The starting design is an 87-residue minibinder that lays its second and fourth helices against loops of a transpeptidase from Alphaproteobacteria, whose sequence here may cover just one domain. All the structures and binding outcomes that follow are computed, and none is measured.

Target sequence: MKKNIIEIFSKSKQLKWMGKIFPCNIGSGGITENKVEGDKCTPRGTYPLREIMYRHDRINKIHTKLKKRRIEKNFKWCDDPKDINYNKFLIGQYKASCENLWRKDNIYDLVVIIGYNDEPVIPYKGSAIFMHSEGSKKSHTKGCISLSVKHLIYIVENIEENTLVKII

Starting design: MDVDEWLNSLDEYDKEKLMALFRYAVLKAKEKGYSREEAAKEIKEDFKSEEAKKLYDRHFKNIMYEKNLDKILELFDKRQEKIWKKL

In silico complex, binder last:
């Protein structure tokens, strides 16, 4: 039962799961129940985990029960709140604003897609909420949850398909 | 029909879309440095624009944005201060 829910405690900046506690960071705007695109807040609630994406050139092996996908240079995530593909994964060139998932830094070395605002997508309600690796600098995010790549690997290798993340 | 009754007649997804639009508009006006009163004026003028009508009729097909624009503006006026304070 406790394996099914990863708990993120925004006040203490701790991830608690399976009797372990890992430090993490959240959005610089803190937690919100009413997220809007650009508010830099992390959305309170309980969400499914959709898949992982990872830098094959930086993480040699990873085993998980979630779907996994190697990040390629043309992988994008649409964050244009007015676009038909808002909050969707895309490949290749695209007319609307997107973030590139192939990054120079290390924050997307390992990414877990959180099912926030995706079934269905509501315009303006926020996009690109991930649980992802930290870079060299431990700092607030723009709304995602970040933690060390070592801890995130542990999580994805022990996760079940039905594991949820609860952001408190 | 009273604007609150109209809002409550929408399904939950359409309510969420409309409220998310209001929050987004207020956030963007705050980022531009507007006062609350200036933001209310600018946002309502934007909501009346032909560009907004075309865009939001597409996004909010079930709300019928252009047809219900007067209700949307009235609802925005009722909610703007609370949204402003929370953002």
């Amino acid at each position: 039962m406790k394996k099914n829910i990863i708990e993120i405690f925004s006040k203490s900046k701790q991830l608690k799961w399976m009797g372990k506690i890992f430090p993490c960071n959240i959005g610089s705007g803190g937690i919100t129940e009413n997220k809007v695109e650009g508010d830099k807040c992390t959305p309170r609630g309980t969400y499914p985990l959709r898949e992982i994406m990872y830098r094959h050139d930086r993480i040699n092996k990873i085993h998980t029960k979630l779907k996994k996908r190697r990040i390629e240079k043309n992988f994008k995530w649409c964050d244009d709140p007015k676009d038909i593909n808002y909050n969707k994964f895309l490949i290749g060139q695209y007319k609307a604003s997107c973030e590139n998932l192939w990054r120079k830094d290390n924050i997307y070395d390992l990414v877990v897609i959180i099912g926030y605002n995706d079934e269905p997508v509501i315009p303006y309600k926020g996009s690109a909420i991930f649980m992802h690796s930290e870079g060299s600098k431990k700092s607030h995010t723009k709304g995602c949850i970040s933690l060390s790549v070592k801890h995130l690997i542990y999580i994805v290798e022990n996760i079940e398909e039905n594991t949820l993340v609860k952001i408190i | 029909m009273d604007v609150d009754e109209w809002l409550n007649s929408l399904d939950e997804y359409d309510k969420e879309k409309l409220m998310a639009l209001f929050r987004y508009a207020v956030l963007k006006a705050k980022e531009k440095g507007y006062s609350r009163e200036e933001a209310a004026k600018e946002i309502k003028e934007d909501f009346k624009s032909e560009e907004a009508k075309k865009l939001y009729d597409r996004h909010f097909k079930n709300i019928m944005y252009e047809k219900n624009l007067d209700k949307i503006l009235e609802l925005f006026d009722k909610r703007q201060e609370k949204i402003w304070k929370k953002l």

Helix 2 supplies most of the interface. The binder's Tyr13, Glu16, Lys17, Ala20 and Leu21 line the target loop from Pro120 to Lys125, with Glu16 forming a salt bridge to Lys125. Further along the helix, Arg23, Tyr24 and Leu27 meet the target loop from Asn34 to Asp39, and Tyr24 also reaches target Pro81 and Tyr124. From helix 4, Leu55 and His59 rest against target Lys82, and His59 hydrogen-bonds to that residue's backbone and to target Tyr124. Each design is compared with the template, meaning the best design so far.

## Design 1: Tyr13Arg

Tyr13Arg leaves predicted binding about the same, so the template stays. Arginine lies against target Pro120 and Ile122 as tyrosine does, although binder Lys17 loses touch with target Pro123. The long aliphatic stem of arginine probably stands in for the ring on this nonpolar patch.

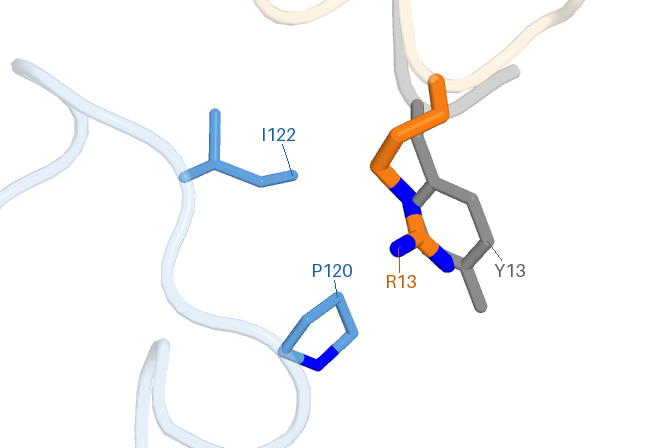
Tyr13Arg beside target Pro120 and Ile122, with the old side chain in gray, the new one in orange and target residues in blue. Here and below, any dashes link polar atoms that lie close in one sampled model; a bond that most other predictions lack is treated as absent in the text.

## Design 2: Glu16Tyr and Ala20Glu

With Glu16Tyr and Ala20Glu together, the design comes out far behind in the prediction. In the template, Glu16 touches target Ile122 and pairs with Lys125, while Ala20 sits against target Tyr124. The variant cannot be placed reliably on the target, so its contacts are unknown. Losing the salt bridge could hurt, as could crowding a carboxylate into the space of a methyl group, but the effects cannot be separated.

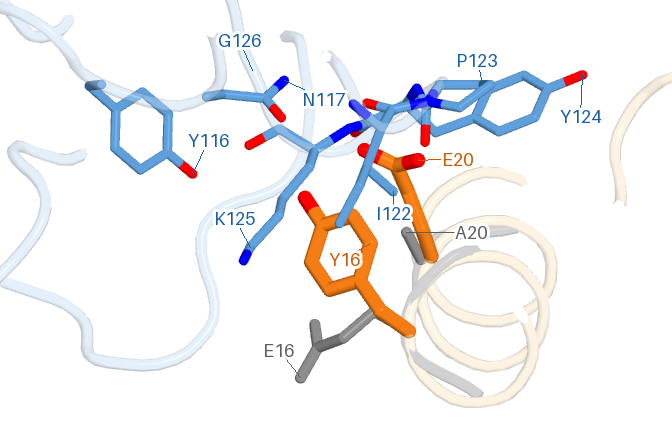
Glu16Tyr and Ala20Glu, laid onto the template's pose, near target residues including Ile122, Tyr124 and Lys125.

## Design 3: Tyr56His

Tyr56His, in helix 4, outperforms the template in silico. The original tyrosine only grazes target Tyr124, whereas histidine hydrogen-bonds to it, and binder His59 gives up its own bond to that residue. The smaller imidazole ring, able to donate or accept a hydrogen bond, may offer a better-placed partner. His56 is carried forward.

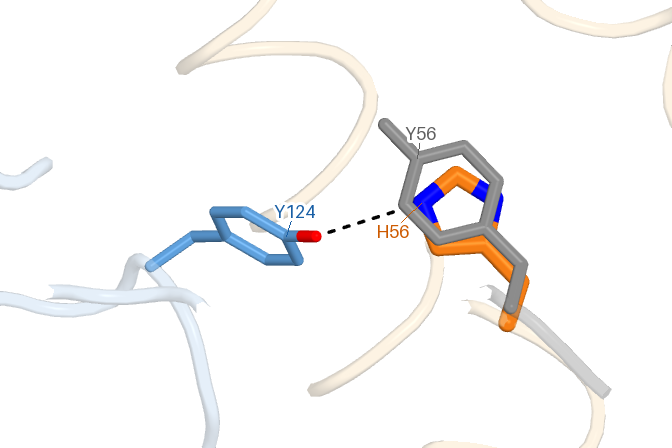
Tyr56His next to target Tyr124.

## Design 4: Leu27Val

Predicted binding is weaker with Leu27Val. Leucine extends from helix 2 to target Gly38 and Asp39, while the shorter valine meets Val36 instead. Binder Arg23 also loses its hydrogen bond to the backbone of target Asn34. Glycine leaves a loop's backbone open to close approach, and valine seems too short to use it. The template keeps Leu27.

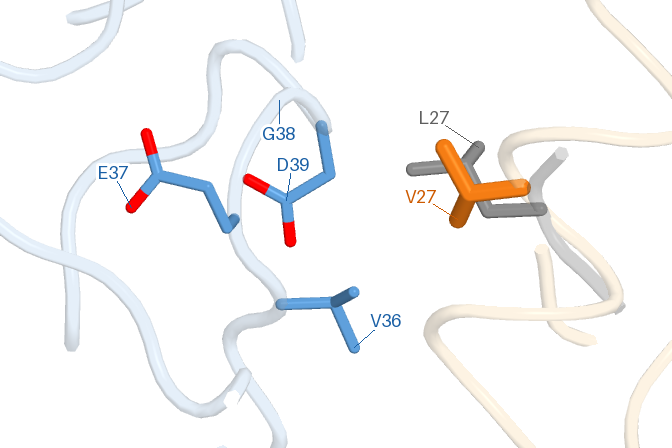
Leu27Val beside the target loop from Val36 to Asp39.

## Design 5: Tyr24Phe

Tyr24Phe comes out about level in the prediction and is not adopted. Either ring touches target Val36, Glu37, Pro81 and Tyr124. Since the substitution removes only the hydroxyl, the ring itself appears to do the work where these loops converge.

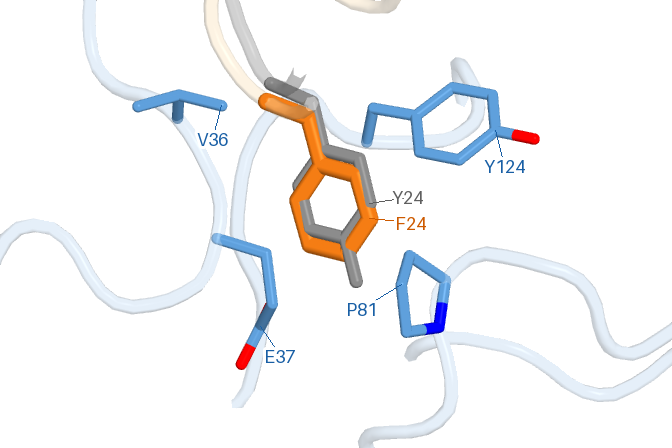
Tyr24Phe among target Val36, Glu37, Pro81 and Tyr124.

## Design 6: Tyr13Arg and Glu16Gln

Combining Tyr13Arg with Glu16Gln roughly matches the template in silico. Arg13 stays against target Pro120 and Ile122 but lacks the hydrogen bond that Tyr13 makes, in this template, to the backbone of target Val121. Gln16 still touches target Ile122 and replaces the salt bridge to Lys125 with a hydrogen bond, while binder Ala20 loses contact with that lysine. A negative charge at position 16 therefore looks dispensable. The template is unchanged.

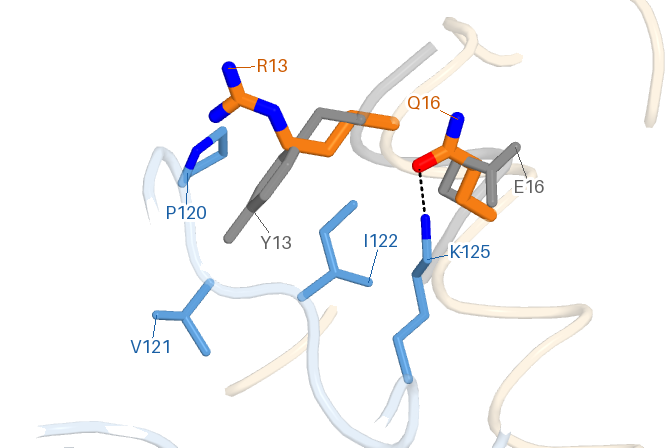
Tyr13Arg and Glu16Gln with target Pro120, Val121, Ile122 and Lys125.

## Design 7: Leu21Ile

Leu21Ile makes little difference to predicted binding, and leucine stays. Both isomers present a nonpolar surface to target Tyr124, which may be why the branching matters little. Elsewhere, binder His56 settles against Tyr124, and binder Tyr13 loses its bond to the backbone of target Val121.

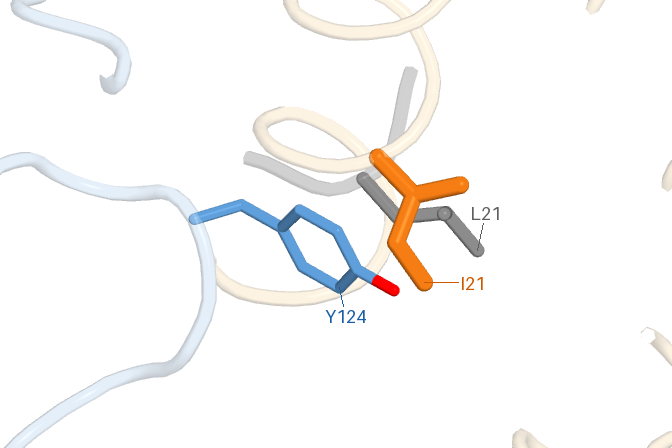
Leu21Ile next to target Tyr124.

## Design 8: Glu16Tyr and Leu27Phe

The design carrying Glu16Tyr and Leu27Phe underperforms in silico. Tyr16 still touches target Ile122 but cannot form the salt bridge to Lys125. Phe27 keeps target Gly38 and Asp39 and adds Val36. Between them, binder Ala20 loses target Tyr124 and Lys125, and binder Arg23 loses its bond to the backbone of target Asn34. The bulky rings may disturb how the helix seats, though neither can be blamed alone. Both are dropped.

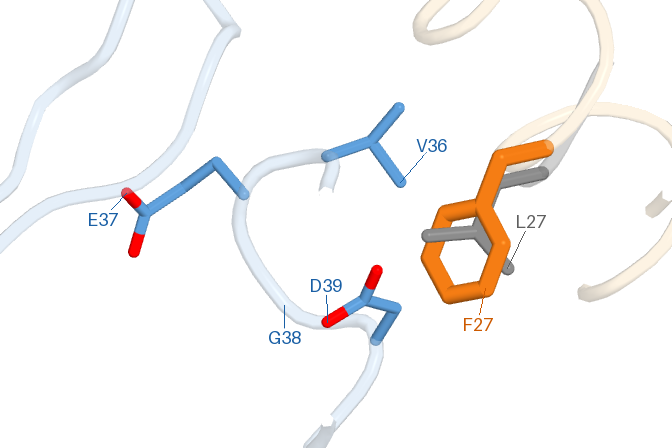
Leu27Phe beside target Val36, Glu37, Gly38 and Asp39.

## Design 9: Glu16Gln and Leu55Val

The pairing of Glu16Gln and Leu55Val comes out ahead in the prediction. Gln16 remains against target Ile122 without the salt bridge to Lys125, and Val55 touches target Lys82 as leucine does. Binder His56 now leans on target Tyr124 as well as bonding to it. These small shifts do not clearly explain the gain, and neither substitution is tested alone. Both enter the template.

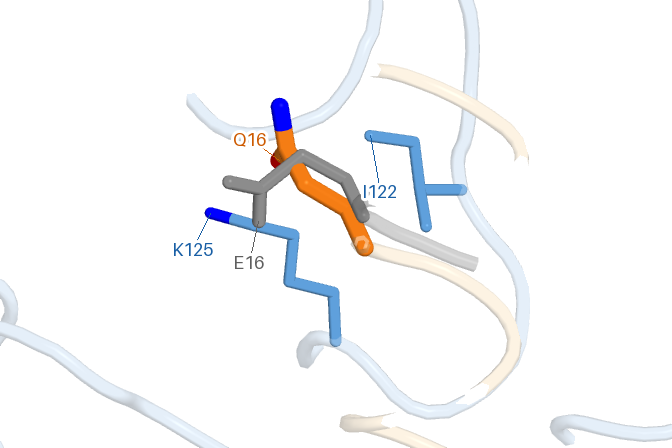
Glu16Gln with target Ile122 and Lys125.

## Design 10: Lys17Leu

With Lys17Leu, predicted binding is much stronger. Lysine lies along target Ile122 and Pro123, and leucine keeps those contacts while reaching Tyr124 too. Binder Arg23 gains a hydrogen bond to the backbone of target Lys35, and binder His59 gains contact with target Tyr124. Isoleucine, proline and a tyrosine ring make a largely nonpolar surface, which leucine can plausibly cover without the cost of drawing a charge out of water. This design becomes the template.

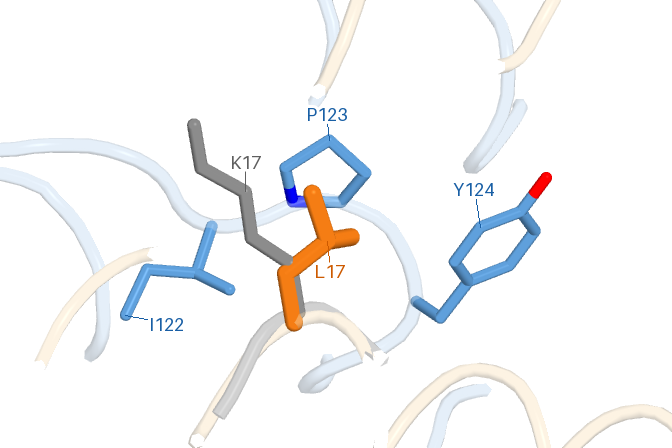
Lys17Leu against target Ile122, Pro123 and Tyr124.

## Design 11: Leu17Ala and Leu87Ala

Leu17Ala with Leu87Ala falls behind in the prediction and is set aside. Ala17 only skims target Ile122, Pro123 and Tyr124, and the binder's last residue loses its faint contact with target Val36. Binder Arg23 loses its bond to target Lys35, although binder Tyr13 and His59 gain hydrogen bonds to the target's Val121 backbone and Tyr124, respectively. Uncovering the nonpolar patch at position 17 is the likelier cause, but the pair does not isolate it.

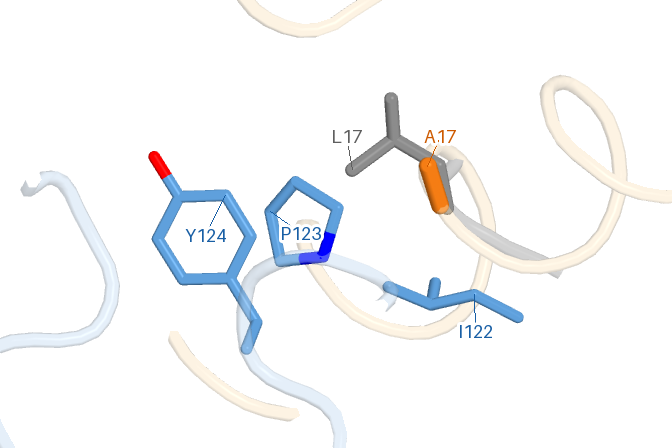
Leu17Ala with target Ile122, Pro123 and Tyr124.

## Design 12: Gln16Ser and Tyr24Ile

Predicted binding is much weaker with Gln16Ser and Tyr24Ile. Serine keeps target Ile122 but lacks the hydrogen bond that Gln16 makes to target Lys125 in the current template. Ile24 retains target Val36, Glu37 and Tyr124 but no longer reaches Pro81. Binder Ala20 parts from Lys125, and binder Arg23 loses its bond to target Lys35. Shorter reach at either substituted position could be responsible, and neither substitution is kept.

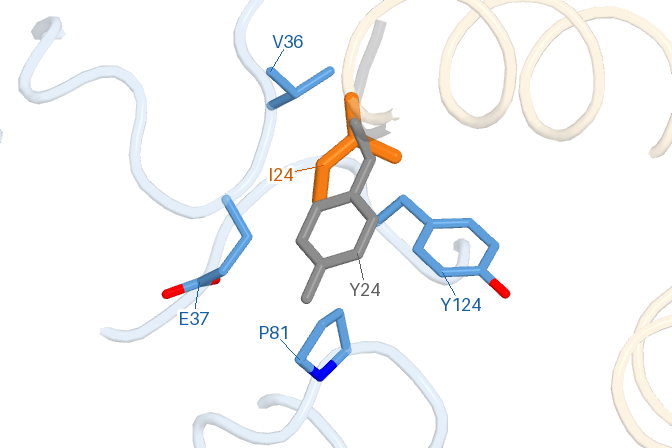
Tyr24Ile among target Val36, Glu37, Pro81 and Tyr124.

## Design 13: Leu17Pro

Leu17Pro underperforms the template by a wide margin in silico. Proline touches target Ile122 and Pro123 but misses Tyr124. Binder His59 also loses contact with Tyr124, and binder Arg23 its bond to target Lys35. Proline has no backbone amide hydrogen, so it may distort helix 2 in addition to covering less of the patch. Leu17 stays.

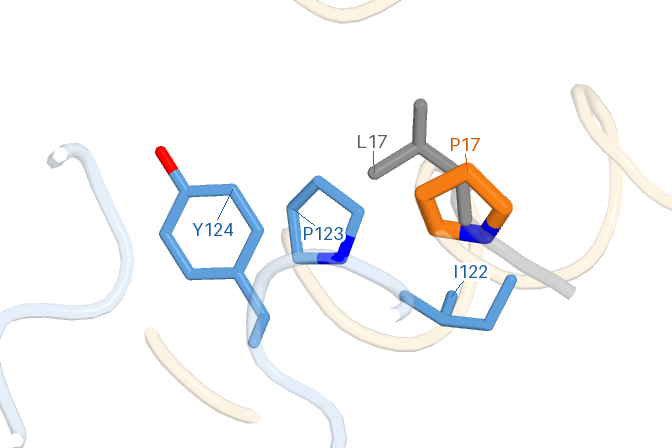
Leu17Pro beside target Ile122, Pro123 and Tyr124.

## Design 14: Leu17Tyr

Leu17Tyr comes out behind in the prediction. Tyrosine meets target Pro123 and Tyr124 but gives up Ile122. The hydrogen bonds from binder Arg23 to target Lys35 and from binder His56 to target Tyr124 disappear, and binder His59 no longer nestles against target Lys82. A large, flat ring apparently fits this patch less well than a branched aliphatic chain, and the template retains leucine.

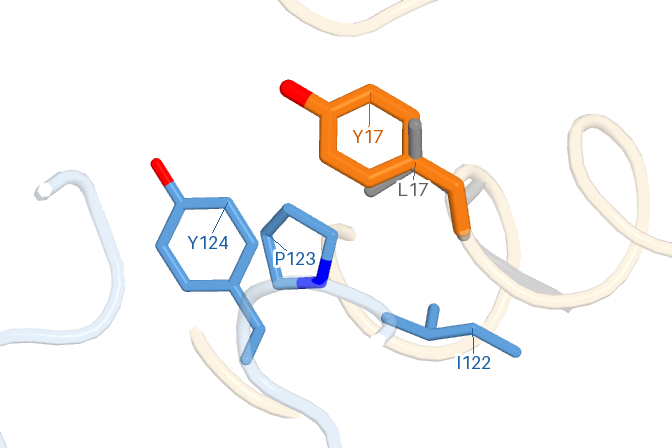
Leu17Tyr with target Ile122, Pro123 and Tyr124.

## Design 15: Tyr13Leu

Tyr13Leu weakens predicted binding and is not carried forward. Leucine touches target Pro120 and Ile122 just as tyrosine does, so the local contacts do not explain the result. Further away, binder Arg23 loses its bond to target Lys35, and binder His59 its contact with target Tyr124. Since arginine is tolerated here in earlier templates, length or a polar tip may matter.

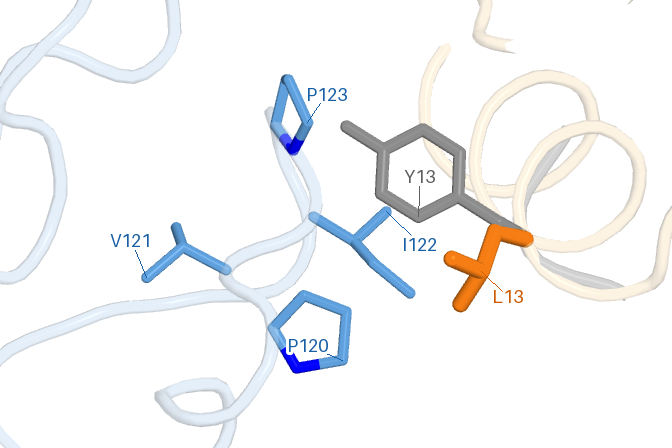
Tyr13Leu beside the target loop from Pro120 to Pro123.

## Design 16: Ser49Thr

Ser49Thr performs about as well as the template in silico. Position 49 lies in a binder loop, and neither side chain makes lasting contact with the target, so an added methyl group presumably has little to act on. Serine is retained.

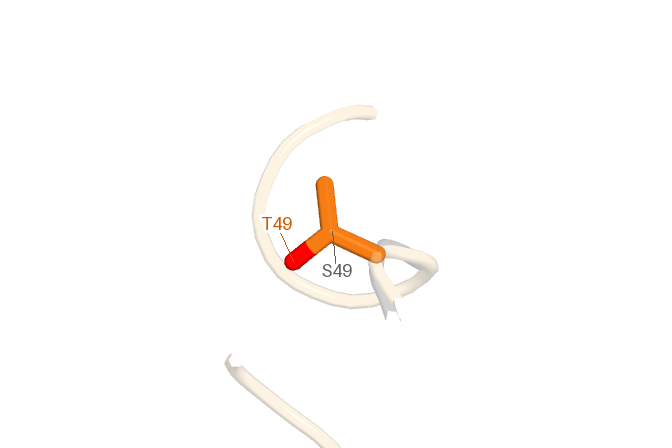
Ser49Thr, with no target residue close enough to be drawn.

## Design 17: Leu21Trp

Predicted binding is essentially unchanged by Leu21Trp, and the template stands. Tryptophan rests against target Tyr124 as leucine does, while binder His59 loses its close packing with target Lys82 and Tyr124. Taken with the isoleucine result, this suggests that position 21 accepts nonpolar side chains of quite different sizes without rewarding extra bulk.

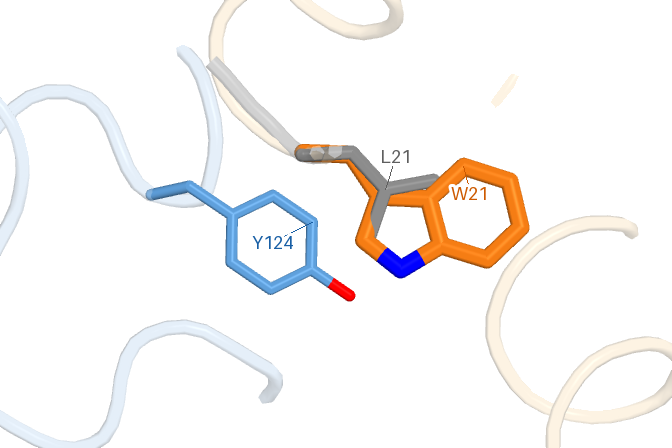
Leu21Trp next to target Tyr124.

## The final design

The best design overall is design 10, which carries Glu16Gln, Lys17Leu, Leu55Val and Tyr56His. It comes out far ahead of the starting design in the prediction, and its interface is modelled with confidence.

Final sequence: MDVDEWLNSLDEYDKQLLMALFRYAVLKAKEKGYSREEAAKEIKEDFKSEEAKKVHDRHFKNIMYEKNLDKILELFDKRQEKIWKKL

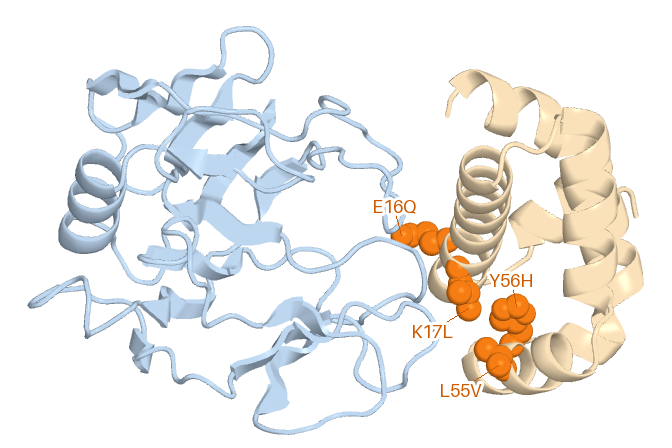
The whole final complex, with the target in pale blue, the binder in pale orange and the side chains that differ from the start as orange spheres.

## What this target wants from a binder

The predictions favor a binder that surrounds target Tyr124, using positions 17, 20, 21 and 24 of helix 2 and positions 56 and 59 of helix 4. The clearest preference is for leucine at 17, covering target Ile122, Pro123 and Tyr124 together. At 56 they favor histidine, which hydrogen-bonds to Tyr124. Position 24 does equally well with tyrosine or phenylalanine, both reaching target Pro81, and position 21 accepts leucine, isoleucine or tryptophan.

Around this center, the predictions favor tyrosine or arginine at 13, leucine at 27 to reach target Gly38 and Asp39, and glutamine at 16 together with valine at 55. Binder Arg23 and His59 hydrogen-bond to the target's loop backbones in the model, although neither is varied.

The substitutions to avoid, as modelled, are proline, lysine or tyrosine at 17, valine at 27 and leucine at 13. Tyrosine or serine at 16, alanine at 17, glutamate at 20, isoleucine at 24 and phenylalanine at 27 also call for caution, with less certainty, because each falls behind only as part of a pair.